Biochemist: The target is the ABM domain of human N-terminal EF-hand calcium-binding protein 2: QLVRQEMAVCPEQLSEFLDSLRQYLRGTTGVRNCFHITAVRLSDGFTFVIYEFWETEEAWKRHLQSPLCKAFRHVKVDTLSQPEALSRIL

The starting minibinder is: DLLMYVLAKLMGTILAIEELIKESGPEGISKNAKIIYKTAQKYYGKAKELEKLPKKERDKKLRRLNKKFRKVQEENPEPNLDTFDPEDLKEEN

Backbone model:
């Protein structure tokens, strides 16, 4: 299961977002059923894309309820200029 | 599974750099991003070929390939890509 997340960050909130992003990436890297996670910062400096490689859809859905994912989601509510764009790539 | 980890790491790197290419064109990305992209594509092919080998030999070669790729990333830093390496974090356990 490949998941792509695109996030547009309010410039005034960038530092808070980056701190949370680093914590999310570090924590998700340790999850057993996540093969890999990669993030890229786009050229405008405020748009970020994350690619997540999950062993199964069920593992990804369980991850959505984890404290780690909930913590990042809370920060996204406070820092993004619009709702994130999420897509699943088969 | 080490094979899936290495393939996912290489493909994730390829996809991330393609986001940068989508914005700026293939010549608009940094020299370091170009080196990482070309290397990740080459190593992805090599990792796929290793799937044919017995697991013990395959995993030994995959560890070497991943180590070489990590060195390429370290020698050619790209600040717009995340630098956390899951292999390093897993080995802390």
């Amino acid at each position: 299961q490949l998941v792509r997340q695109e996030m547009a960050v309010c410039p005034e909130q960038l530092s808070e977002f980056l701190d949370s992003l680093r914590q999310y990436l570090r924590g998700t890297t340790g999850v057993r059923n996540c093969f890999h996670i990669t993030a890229v910062r786009l050229s405008d400096g405020f748009t970020f894309v994350i690619y997540e490689f999950w062993e199964t859809e069920e593992a990804w859905k369980r991850h959505l309820q984890s404290p780690l994912c909930k913590a990042f989601r809370h920060v996204k509510v406070d820092t993004l200029s619009q709702p994130e764009a999420l897509s699943r790539i088969l | 599974d080490l094979l899936m980890y290495v393939l996912a790491k290489l493909m994730g790197t390829i996809l991330a750099i393609e986001e940068l290419i989508k914005e700026s064109g293939p010549e608009g990305i940094s020299k370091n991003a170009k080196i990482i992209y070309k290397t990740a594509q080459k190593y992805y092919g090599k990792a796929k070929e290793l799937e044919k080998l017995p697991k013990k030999e395959r995993d030994k070669k995959l560890r070497r390939l991943n180590k070489k790729f990590r060195k390429v990333q370290e020698e050619n830093p790209e600040p717009n890509l995340d630098t956390f390496d899951p292999e390093d974090l897993k080995e802390e356990n």

Where do they meet?

Structural biologist: The binder's first helix lies across the target's sheet, including F35, V40, Y51 and F53. A binder loop pairs with the target's backbone at A39 and R41 and reaches its helix at L25. Everything said here about structure and binding is computed, not measured.

Biochemist: The first round is K9T+E23Y+D82N. The old residues touch target H36, L42/S43 and L25/A39, respectively. Does this variant hold on as well?

Structural biologist: Yes, it is predicted to hold even better, and becomes the running best. T9 hydrogen-bonds to target H36, Y23 reaches target D44, and N82 adds hydrogen bonds to target T38 and A39. Any of these could help.

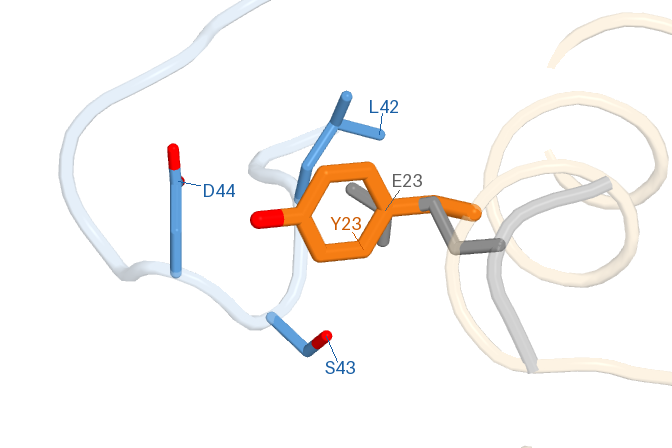
E23Y, with the old side chain gray, the new orange, and target L42, S43 and D44 blue. Dashes in these pictures mark polar contacts in a single prediction; a bond that most other predictions lack is treated as absent in the text.

Biochemist: Does T9K+Y23R+K38E+K42E leave affinity intact? T9 and Y23 make those contacts, while binder K38 and K42 have no lasting ones.

Structural biologist: Yes, predicted affinity is about the same, so the running best stays. K9 loses the hydrogen bond. R23 forms a salt bridge with target E6 but approaches positive target R4, effects that may cancel.

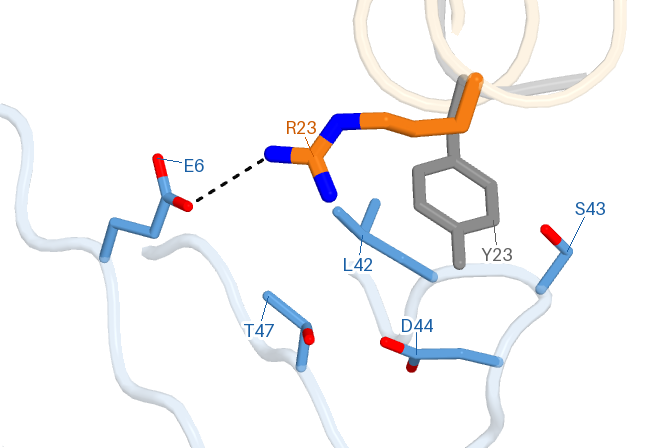
Y23R beside target E6, L42, S43 and D44.

Biochemist: Is T9K+Y23E+N82I predicted to bind more strongly? It restores two starting residues and replaces the asparagine bonded to target T38 and A39.

Structural biologist: Yes, it appears stronger and is carried forward. I82 keeps the backbone pairing and rests against target L25 and A39. This design differs from the start only by D82I, suggesting that this nonpolar patch prefers a hydrophobic side chain.

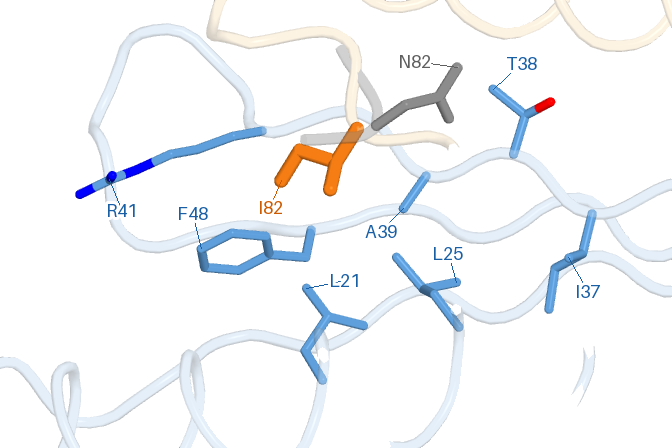
N82I among target L25, T38, A39 and F48.

Biochemist: In E23Q+F84Q+D85Q, E23 starts out bonded to target S43, F84 lies against target R22, L25, R26 and T29, and D85 grazes that T29. Does the variant hold as well?

Structural biologist: No, its predicted hold is weaker, and it is set aside. Q23 keeps its bonds, but Q84 shifts to target T29 and H36, and I82 leaves target L25. Disturbed loop packing may be responsible.

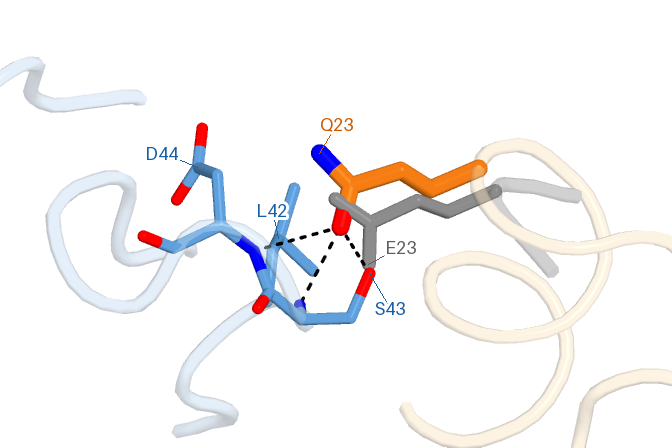
E23Q beside target L42, S43 and D44.

Biochemist: Does M4W+G12F+L20F preserve affinity? M4 touches target F35, G12 skims target T38 and F53, and L20 covers target V40 and L42.

Structural biologist: No, predicted affinity drops sharply. W4 adds target F53 and F20 keeps its partners. F12 meets a broad stretch of sheet, while binder M11 and E19 lose packing. A ring replacing glycine may wedge the helix away, though that substitution isn't isolated.

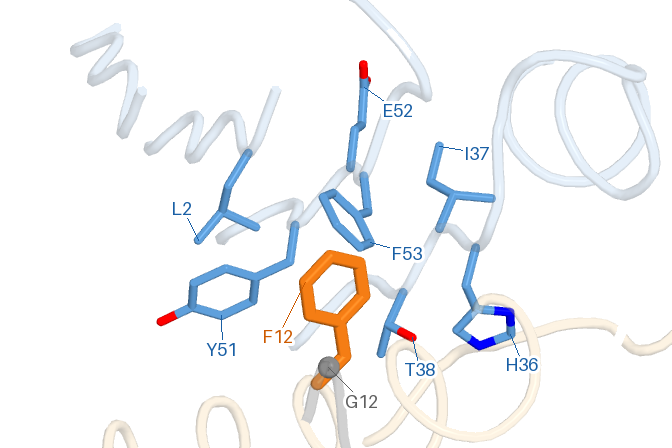
G12F against target L2, H36, T38, Y51 and F53.

Biochemist: Is D1S+Y5R+S24D+N80L expected to bind more tightly? D1 and S24 lack stable contacts, Y5 brushes target F35 and H36, and N80 pairs with target R41.

Structural biologist: Yes, it is predicted tighter and becomes the running best. R5 hydrogen-bonds to the target's backbone at R32 and C34, and D24 to target S43. S1 grazes target F35, and L80 keeps the pairing. The new bonds near both ends of the helix plausibly anchor it.

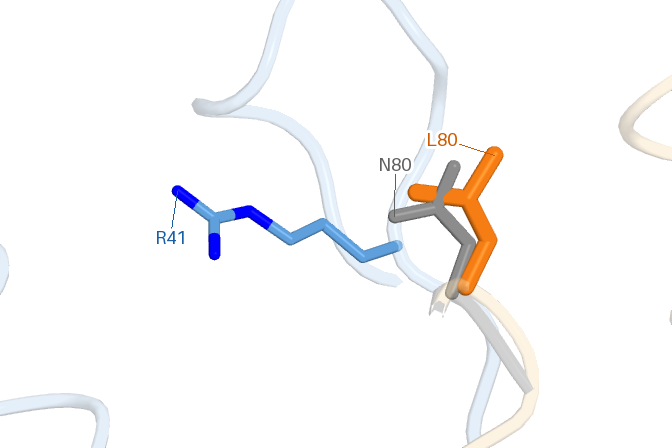
N80L beside target R41.

Biochemist: R5Y+K9Q+L20W+F84Y changes that arginine, K9 on target H36, L20 on target V40 and L42, and F84 on the target's helix. Does it hold as well?

Structural biologist: No, the modelled hold weakens. W20 and Y84 gain hydrogen bonds to target R41 and R26, and Q9 keeps its contact, but Y5 loses the bond to target C34. That loss, or bulk at binder position 20, may outweigh the gains.

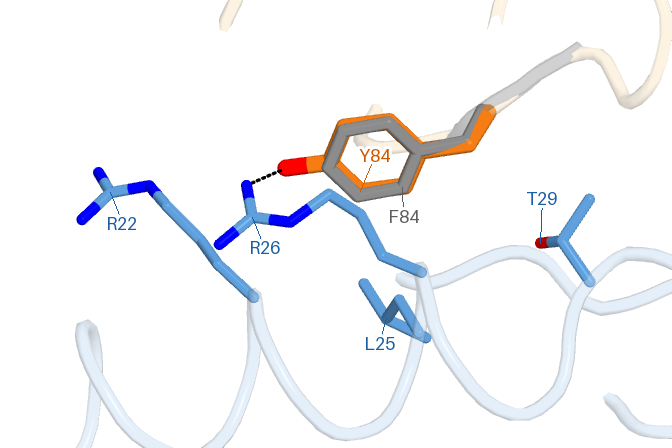
F84Y against target R22, L25, R26 and T29.

Biochemist: Does affinity survive R5W+L15F+E19W? R5 bonds to the target's backbone, L15 touches target Y51, and E19 bonds to that tyrosine and salt-bridges target R4.

Structural biologist: No, computed affinity falls. F15 and W19 reach more of the sheet, but the salt bridge disappears and W5 makes no backbone bonds. Extra packing seemingly cannot replace those polar links.

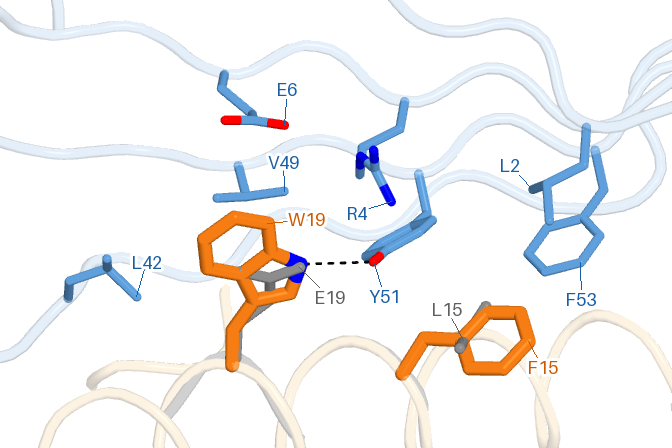
E19W and L15F among target L2, R4, Y51 and F53.

Biochemist: Is A8Y+M11L+T83M predicted to bind more strongly? A8 touches target F35 and F53, M11 shares that F53, and T83 touches target T38 and bonds to the backbone of target I37.

Structural biologist: No, it appears comparable and isn't kept. All three retain their packing partners. M83 loses the hydrogen bond, perhaps offset by a new salt bridge from binder E92 to target R32.

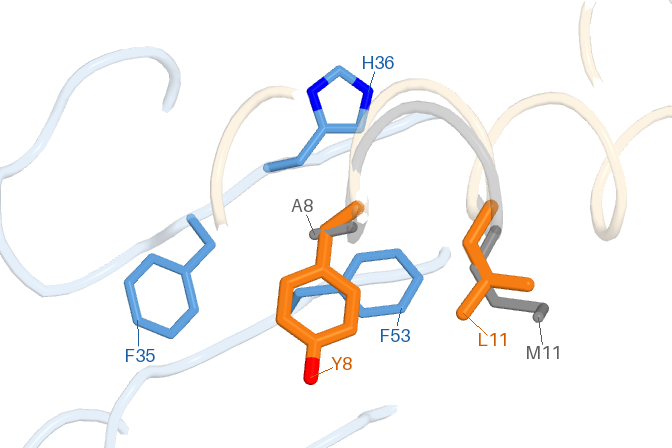
A8Y and M11L beside target F35, H36 and F53.

Biochemist: Does K9Q+D24Y+T83M hold on as well? The old residues contact target H36, S43 and I37/T38, respectively.

Structural biologist: Yes, just as well in the prediction, so the running best stands. Q9 stays on target H36, while Y24 and M83 pack without their predecessors' hydrogen bonds, suggesting those are dispensable.

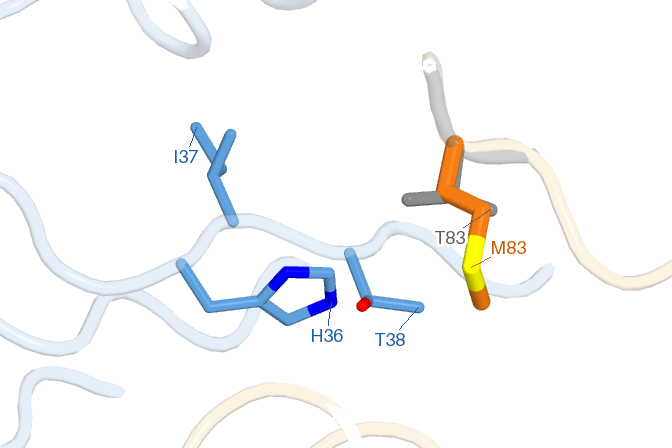
T83M beside target H36, I37 and T38.

Biochemist: Does E19D+E57K+F84E leave affinity intact? E19 bridges to target R4, E57 has no regular partner, and F84 lies on the target's helix.

Structural biologist: Yes, predicted affinity is intact, with no change of running best. D19 packs less but keeps the salt bridge and the bond to target Y51, which may suffice. E84 makes only glancing contact, and the contacts don't explain why that is tolerated.

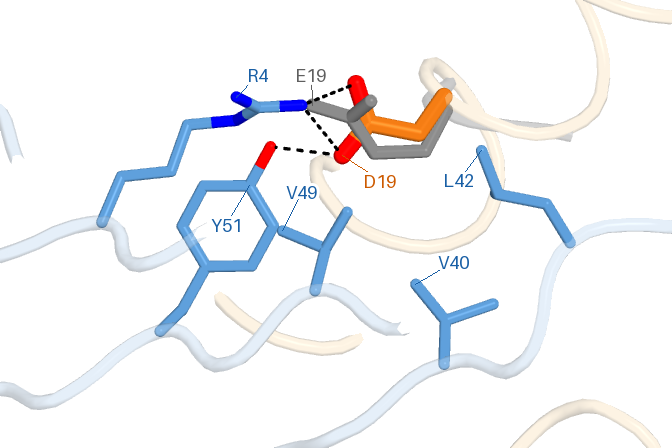
E19D near target R4, V40, V49 and Y51.

Biochemist: Is L15M+E19I+D85S expected to bind more strongly? L15 touches target Y51, E19 links target R4 and Y51, and D85 brushes target T29.

Structural biologist: No, it is predicted weaker. M15 adds target L2, and S85 changes little. I19 keeps the packing but loses both polar links, again suggesting that an acid matters here.

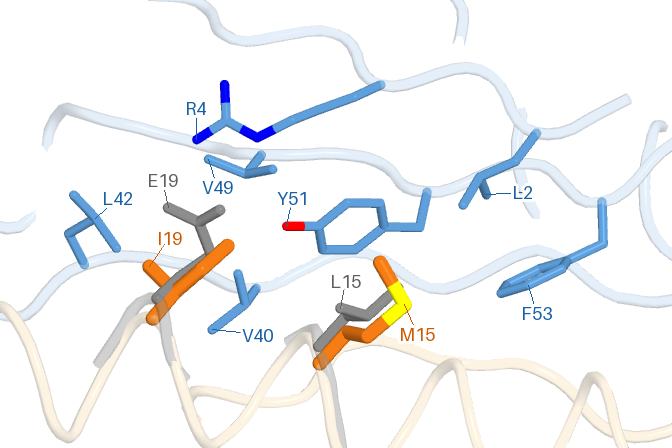
E19I and L15M among target L2, R4, V49 and Y51.

Biochemist: Does A16D+L20Y+T83H+F84L keep its hold? A16 and L20 sit on target V40, T83 on target I37 and T38, and F84 on the target's helix.

Structural biologist: No, its predicted hold is far weaker. D16 and Y20 hydrogen-bond to target T38 and R41, while H83 and L84 lose contacts. Burying a charge against target V40 could be costly, although the other substitutions may contribute.

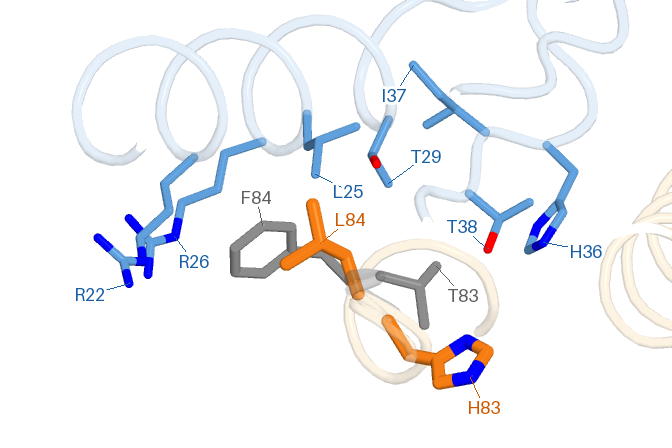
F84L and T83H near target L25, R26, I37 and T38.

Biochemist: Does E57K+F84I+E92N preserve affinity? Of the old residues, only F84 consistently touches the target, around its helix.

Structural biologist: Yes, computed affinity is similar, and the running best stays. K57 and N92 remain unengaged. I84 covers target L25, R26 and T29, so a ring seems unnecessary.

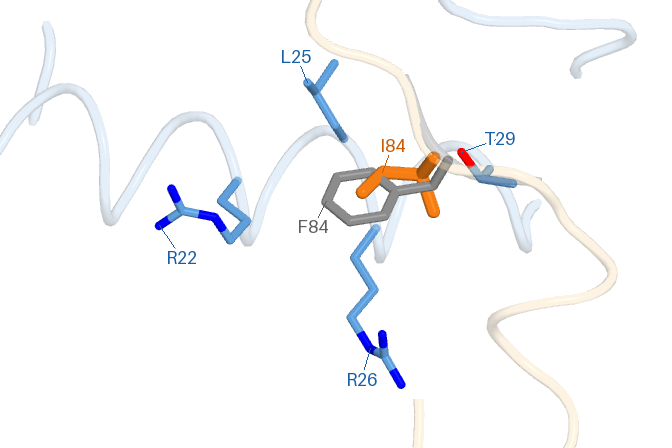
F84I near target R22, L25, R26 and T29.

Biochemist: Which design ranks best overall?

Structural biologist: The one from round six, carrying D1S+Y5R+S24D+N80L+D82I and predicted to bind far better than the start: SLLMRVLAKLMGTILAIEELIKEDGPEGISKNAKIIYKTAQKYYGKAKELEKLPKKERDKKLRRLNKKFRKVQEENPEPLLITFDPEDLKEEN

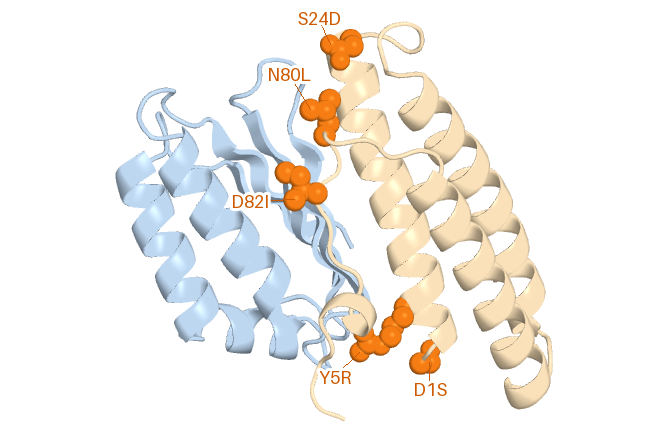
The final complex, with the target pale blue, the binder pale orange, and side chains differing from the start as orange spheres.

Biochemist: What does this target want from a binder?

Structural biologist: The predictions most clearly favor hydrophobic I82 against target L25, A39 and F48, within a loop paired to the target's strand. From combined substitutions, they also favor arginine at binder position 5 for backbone hydrogen bonds, an acid at 19 for target R4 and Y51, and compact G12 and A16 amid the helix's nonpolar packing. Binder positions 8, 9, 11, 24, 83 and 84 accept some variation. The predictions argue against bulk at 12, charge at 16, aromatic rings at 20 and losing the acid at 19.